# A minibinder against GldH, mutation by mutation

Our starting design was a 64-residue minibinder that laid its strands, a helix and the adjoining loops against the gliding motility lipoprotein GldH from Bacteroidota.

Target sequence: MRRVVLLFLIIASLAACDRNRIFESYEEIHKDGWGKDTVLVFNFDIQDTVQAHNLYINLRNKGNYPYSNIWLFLSVDSPDGTSLPDTVEFTLADNAGKWLGSGLGDLFDNQFIYRSNVYFPQRGTYQFNMQHGMRNEMLEGIRDVGIRVEKRK

Starting binder: MEVYRKEKEYVTYYLYFKNGELVDFELKSNITGKTDGPLPEADKKSLEFIKSLPFTDLVLIEEE

A model of the two together, with the target as the first chain:
């Protein structure tokens, strides 16, 4: 009896750790770099059109990334095909060149808030598209890029 | 040549038009006011992306 109750509490606790996550996934960047024409695509489903959500952009950079910043060109496509394009800049290193991401070795994990407290007015599959806006034809030093969609409260 | 500005919360856009066509742009982060890294460049593909943005209420700041 007591061991079963303890196991249930552990399982319930683990189930509640990330219960607000709708979607989280990463796309690995080719070892030769992130091509300027390479659009990363993330498809996620929304069932609750009256629930507020937070959208995060995740990015893991290597120590050989050549800049302190990254510009991203992105869009969110609704189930009806309506596209909402945008541009953003994120900071990867401080003024002294210290990587701001967390992690071990030569890999630095960054999570950026892109949008908070937003609603998805259509039920169905949304598509988040992302490409880099840096000057390089091939951008080296990014290991992977991802998004996270979670329910807000 | 006409130059328009659009100020958004985190990014200010300077858009350069010639004969009604976007030919150049400059992006400025509003977070620092000074960037320590490179800015996007107005190559063909970046221009196509910037043209897709749904700008409203552009402010004309220069005309020649």
């Amino acid at each position: 009896m007591r061991r079963v109750v303890l196991l249930f509490l552990i399982i319930a606790s683990l189930a509640a750790c990330d219960r607000n996550r709708i979607f989280e996934s990463y796309e690995e960047i080719h070892k030769d770099g992130w091509g300027k024409d390479t659009v990363l695509v993330f498809n996620f489903d929304i069932q609750d059109t009256v629930q507020a959500h937070n959208l995060y952009i995740n990015l893991r950079n290597k120590g050989n990334y050549p800049y302190s910043n990254i510009w991203l060109f992105l869009s969110v496509d609704s189930p009806d095909g309506t596209s909402l394009p945008d541009t953003v800049e994120f900071t990867l290193a401080d003024n002294a060149g210290k990587w701001l991401g967390s992690g071990l070795g030569d890999l630095f994990d960054n999570q950026f808030i892109y949008r908070s407290n937003v609603y998805f007015p259509q039920r169905g599959t949304y598509q988040f598209n992302m490409q880099h806006g840096m000057r390089n034809e091939m951008l080296e030093g990014i290991r992977d890029v991802g998004i996270r969609v979670e329910k807000r409260k | 040549m006409e130059v328009y500005r659009k100020e958004k919360e985190y990014v200010t856009y300077y858009l350069y038009f010639k004969n009604g066509e976007l030919v150049d742009f400059e992006l400025k982060s509003n977070i620092t006011g000074k960037t320590d890294g490179p800015l996007p460049e107005a190559d063909k593909k970046s221009l196509e992306f910037i043209k897709s943005l749904p700008f409203t209420d552009l402010v004309l700041i220069e005309e020649e």

Every structure and outcome here was computed, and none was measured at the bench.

From the binder's strands, V11, L27 and S29 rested on target W71, while Y13 hydrogen-bonded to target T87. From its helix, F49 reached a patch formed by target F73, L74, P85, D86 and T87. The binder loop before that helix ran past target R135, and binder D43 and K45 formed salt bridges with target K36 and D37, respectively.

Each candidate was made from, and compared with, the best design so far, which I'll call the reference. Mutations were carried forward only when a candidate became the new reference.

## The helix and the loop leading into it

We begin with F49I+L53Q, whose predicted effect on binding was strongly negative. Binder F49 had covered the patch around target F73, with L53 beside it on target P85 and D86. The candidate could not be placed reliably. Losing a ring and adding a polar amide probably left too little hydrophobic surface there.

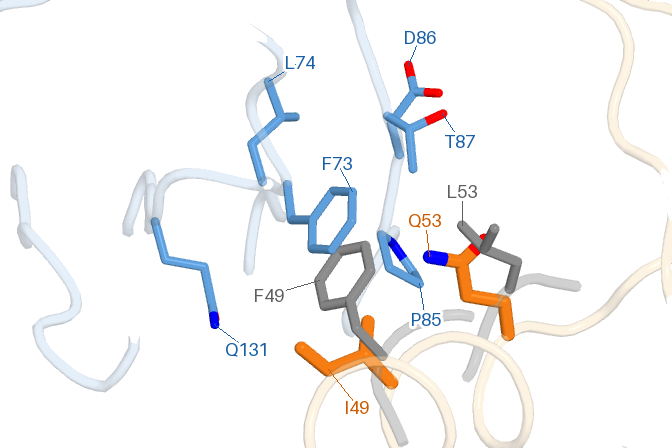
F49I+L53Q is laid onto the reference pose near target F73, P85 and T87, with old side chains gray, new ones orange and target residues blue. The close-ups each come from a single predicted structure, whose polar contacts are dashed; the description keeps to bonds found in a majority of the models.

In the Y13L+P38G candidate, the modelled interaction was greatly weakened. Binder Y13 had hydrogen-bonded to target T87, and P38 had nestled against target Y67, M134 and R135. No dependable pose emerged. Leucine lacks the hydroxyl and glycine loosens a loop, so either could have been responsible.

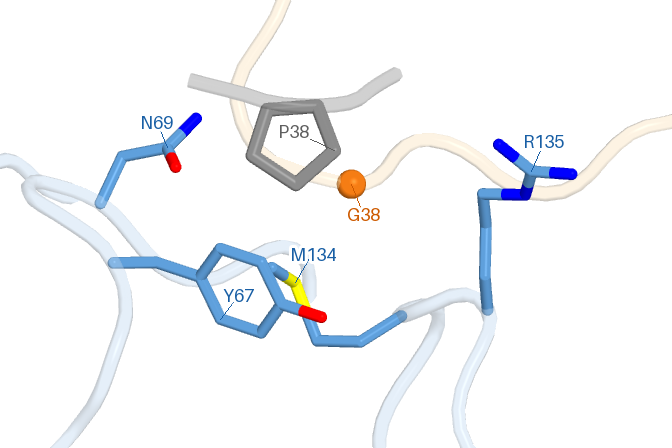
P38G is shown with target Y67, N69, M134 and R135.

The P38N+F49Y candidate was predicted to bind worse. Its placement was uncertain, but both mutations added polarity where the binder had relied on packing, in the loop against target M134 and on the helix against target F73 and L74.

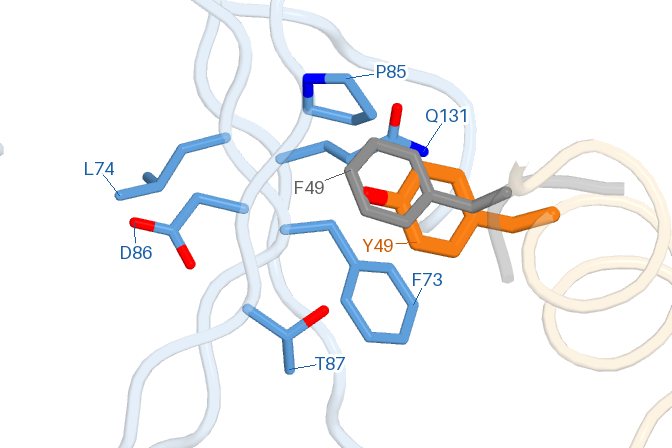
F49Y is shown with target F73, L74, P85 and T87.

For D36N, the computed effect on binding was positive, and this candidate became the reference. In the binder's loop, D36 had only grazed target S68 and N95. The pose now shifted, and N36 lay against target W71 and hydrogen-bonded to the backbone of target G133. Binder K34 gained contacts with target S68 and N69, while P38 left target Y67. A neutral amide can donate a hydrogen bond and plausibly suited the aromatic neighbour better than a carboxylate.

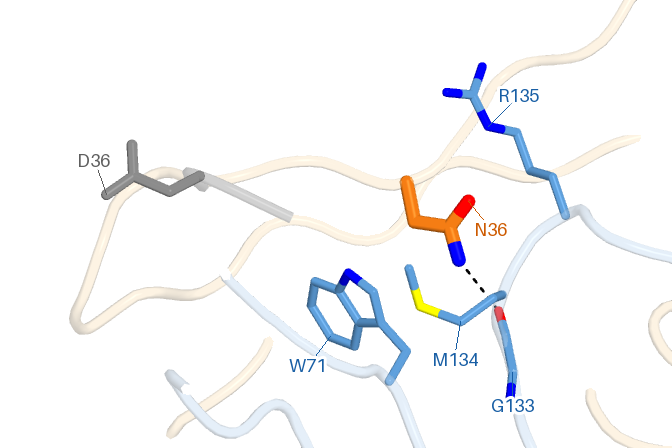
D36N is shown with target W71, G133, M134 and R135, with the old binder laid onto the new pose.

With P38K+E64Q, the predicted interaction was weakened. Neither binder position had held a steady contact in the reference. Afterwards K38 brushed target R135, perhaps with some charge repulsion, and terminal Q64 stayed clear. Binder D24 and F25 actually gained polar contacts with target R135, so the contacts did not readily explain the loss.

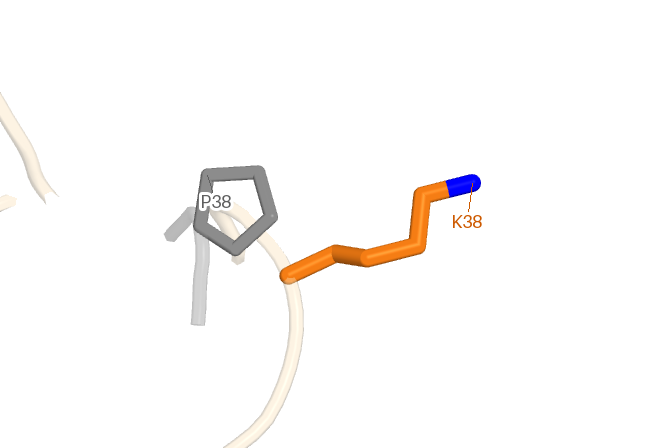
P38K is shown with no target residue close enough to draw.

## The strands and helix across target W71 and F73

The S29A+S46D candidate was expected to bind far worse. Binder S29, on a strand, had hydrogen-bonded to target E89, and S46, on the helix, to target K36. With no trustworthy pose, I can only suggest that losing the hydroxyls, or placing a charge against target F73, was costly.

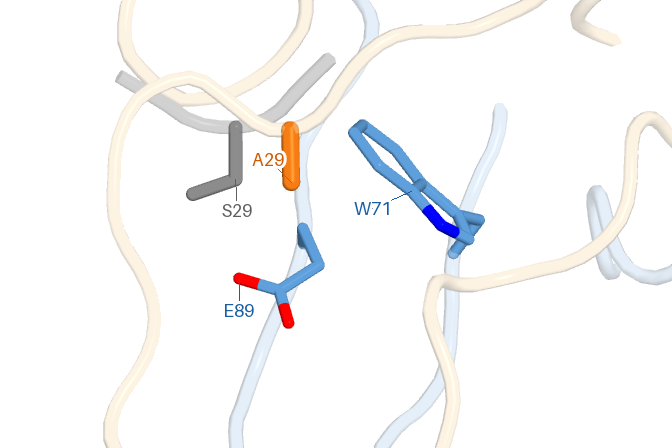
S29A is laid onto the reference pose beside target W71 and E89.

The modelled effect of S29N+F49Y was strongly negative, and the binding mode was unresolved. Binder S29 had fitted against target W71 and E89, and F49 against the patch around target L74. Both replacements were larger and may have crowded those sites.

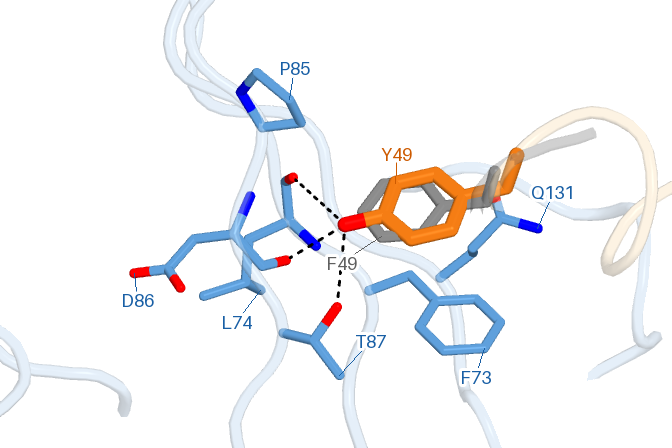
F49Y appears beside target F73, L74, P85 and D86.

In the N36L+F49A candidate, the computed interaction was much weaker, with no convincing pose. Leucine could not reproduce the side-chain hydrogen bond from binder N36 to target G133, and alanine removed the ring that had covered target F73 and L74. Either loss may have mattered.

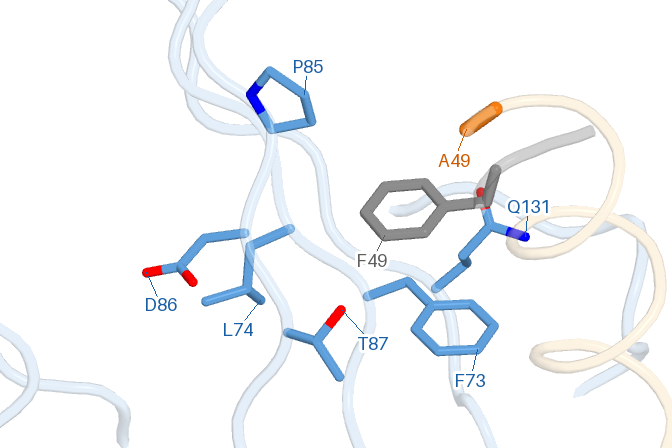
F49A is laid onto the reference pose near target F73, L74 and P85.

K28N+K45Y was predicted to bind far worse. On the binder's strand, K28 had scarcely reached target W71, whereas helical K45 had leaned on target D37. The new arrangement was uncertain, though removing a positive charge beside that aspartate offered one possible explanation.

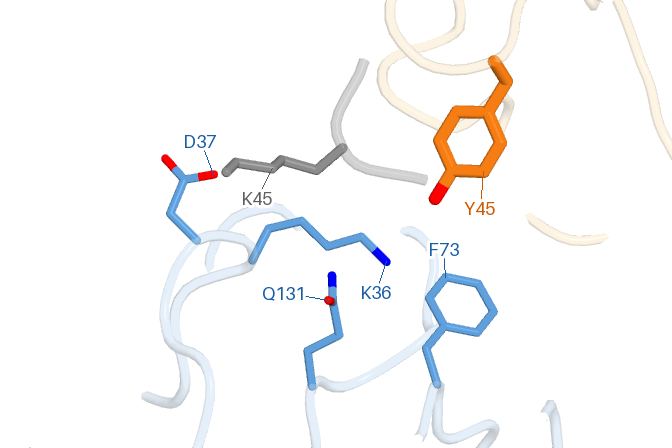
K45Y is laid onto the reference pose near target K36, D37, F73 and Q131.

The expected effect of T32K+P54F on binding was sharply negative. In the binder's loops, T32 had skimmed target E89 and T91, and P54 had rested on target P85. Lysine might have paired with the glutamate, but no reliable complex emerged. Added bulk or the loss of proline's rigidity may have interfered.

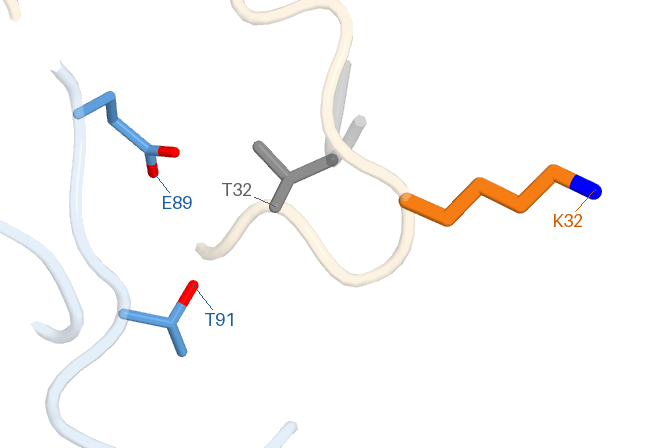
T32K is laid onto the reference pose beside target E89 and T91.

With I61V, the predicted interaction was preserved, and the reference stayed as it was. This position on the binder's last strand made no lasting target contact before or after, so trimming one methyl group presumably went unnoticed at the interface.

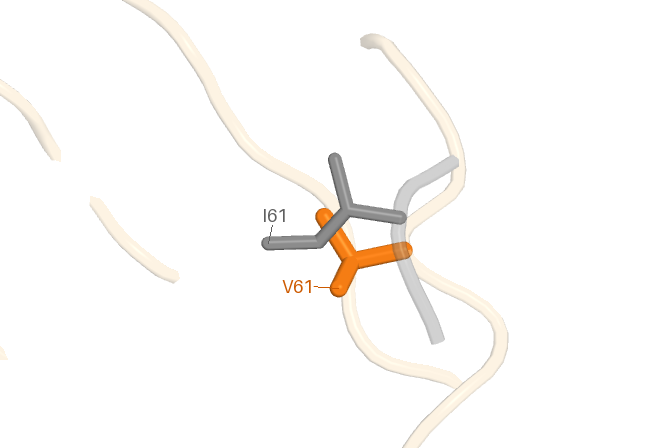
I61V is shown with no target residue within drawing distance.

The K34R+F49A candidate was computed to bind far worse and could not be positioned with confidence. Binder K34 had hydrogen-bonded to target S68 from its loop. Arginine kept the charge, while alanine again stripped the ring from the patch around target F73. I suspect the ring, although F49A was never tried alone.

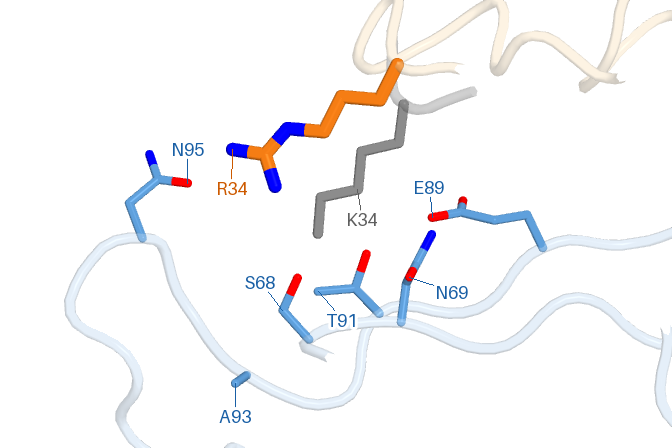
K34R is laid onto the reference pose near target S68, N69 and E89.

For Y13A+S29K, the predicted effect was strongly negative, again without a clear pose. These binder strand residues had hydrogen-bonded to target T87 and E89, respectively. Alanine removed most of one side chain, and lysine, though complementary to glutamate in charge, may have been too long for the serine's place.

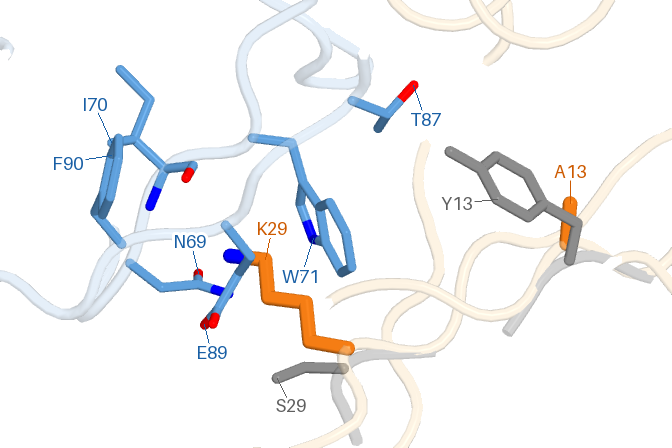
Y13A+S29K is laid onto the reference pose near target W71, T87 and E89.

In the F25L+L27M candidate, the modelled interaction was greatly weakened. Binder F25 had lightly touched target F73, and L27, on the same strand, had spanned target W71 and F73. Both stayed hydrophobic, yet the pose became unreliable, suggesting that shape mattered against these rings.

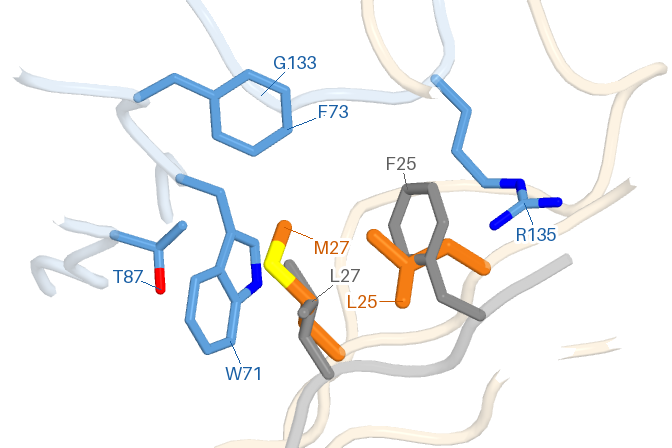
F25L+L27M is shown with target W71, F73, T87 and R135.

## Around target T87 and R135

The L39E+L53F candidate was predicted to bind better and became the reference. In the loop after the binder's helix, L53 had contacted only target P85, whereas F53 extended across target P85, D86 and T87. Binder L39 had pressed against target R135, which E39 merely brushed.

Elsewhere, binder D24 gained a salt bridge and F25 a backbone hydrogen bond to target R135. Binder L27 traded target F73 for T87, and N36 lost its bond to target G133. Broader aromatic packing was a plausible source of the gain, but neither mutation was isolated.

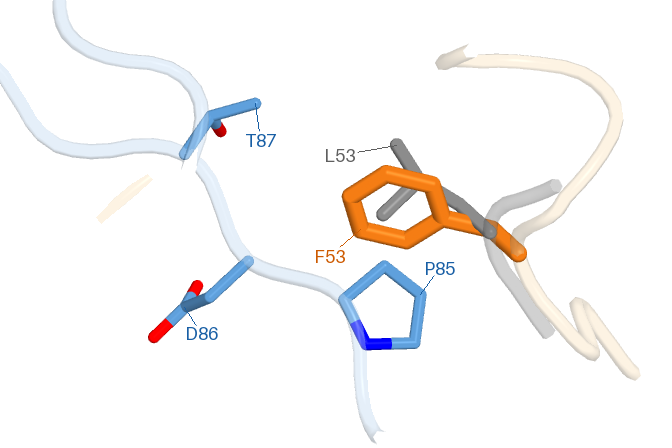
L53F is shown with target P85, D86 and T87.

The computed effect of P38K alone was neutral, and it was not kept. Binder P38 had only a glancing contact with target R135, and K38 had no steady partner, so there was apparently little to lose or gain.

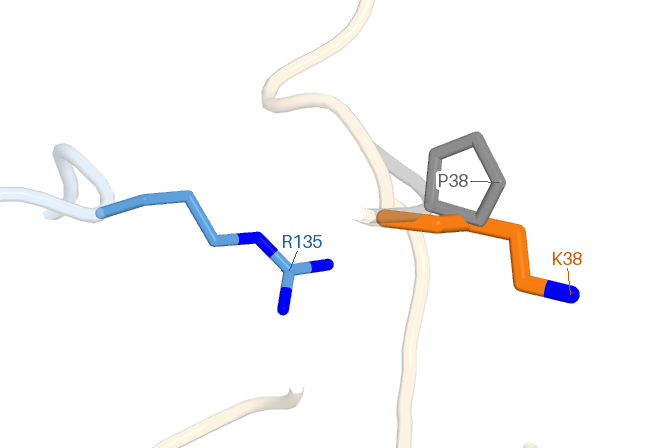
P38K is shown with target R135.

With L27Q+K28Y, the predicted interaction was far weaker. Binder L27 had lain on target W71 and T87, with K28 at the fringe of that tryptophan. No credible pose remained. A polar amide may have been a poor substitute for leucine, though the bulky tyrosine could also have contributed.

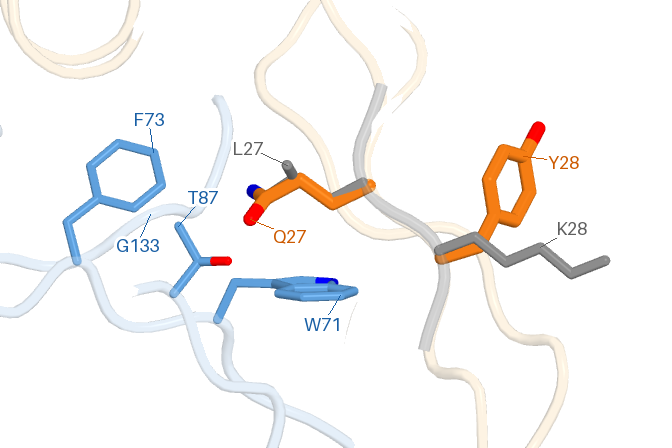
L27Q+K28Y is laid onto the reference pose near target W71, F73 and T87.

The Y13F+D43N candidate was expected to bind far worse. Binder F13 still rested on target T87 but lost the hydrogen bond. In the loop, N43 stayed against target K36 but exchanged the salt bridge for a hydrogen bond to target E137. Among backbone bonds, binder T35 gained one to target W71 and N36 lost one to target R135. Since packing survived at both mutated sites, the lost polar contacts seemed the likelier cause.

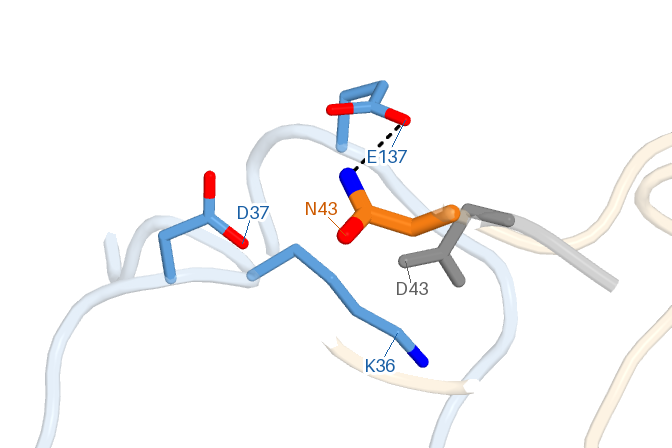
D43N is shown with target K36, D37 and E137.

On this reference, the predicted effect of P38K+E64Q was positive, and both mutations were kept. Binder K38 grazed target R135 as the proline had, position 64 remained without a steady contact, and P54 left target P85. The contacts did not explain the gain. Because P38K alone had been neutral, E64Q or the combination seemed responsible, yet the same pair had hurt an earlier reference.

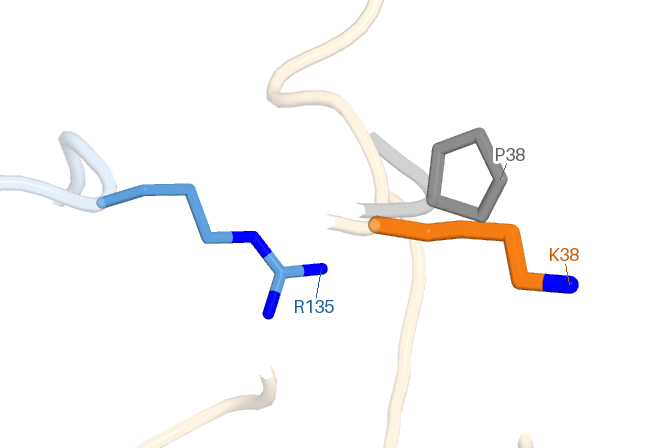
P38K appears beside target R135.

## The interface as a whole

That candidate was the best overall. It carried D36N+P38K+L39E+L53F+E64Q, had a confidently modelled interface, and was predicted to bind far better than the starting design.

Final binder: MEVYRKEKEYVTYYLYFKNGELVDFELKSNITGKTNGKEPEADKKSLEFIKSFPFTDLVLIEEQ

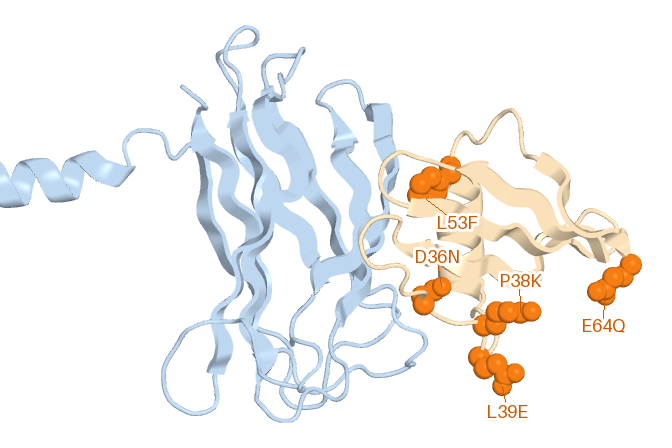
The final complex is shown with the target pale blue, the binder pale orange and side chains that differ from the start as orange spheres.

So what did this target want from a binder? The predictions favored well-fitted hydrophobic cover for its strands: binder V11 and L27 on target W71, F25 and F49 on target F73, and F53 across target P85 to T87. At binder position 36, they preferred asparagine to aspartate, the only gain from a lone mutation.

Around that core, they favored designs with hydroxyls at binder Y13, S29 and S46, bonding to target T87, E89 and K36, respectively. The best design also matched charges, with binder D24 at target R135, D43 near target K36, and K45 at target D37, while binder backbone groups held target R135 as well.

The predictions argued against shrinking F49 or adding a hydroxyl to it, removing the hydroxyl of Y13, and replacing L27 or S29. Those binder mutations always came with a second one, so each warning remained an inference. Even away from the core, a mutation's predicted value could depend on the design that carried it.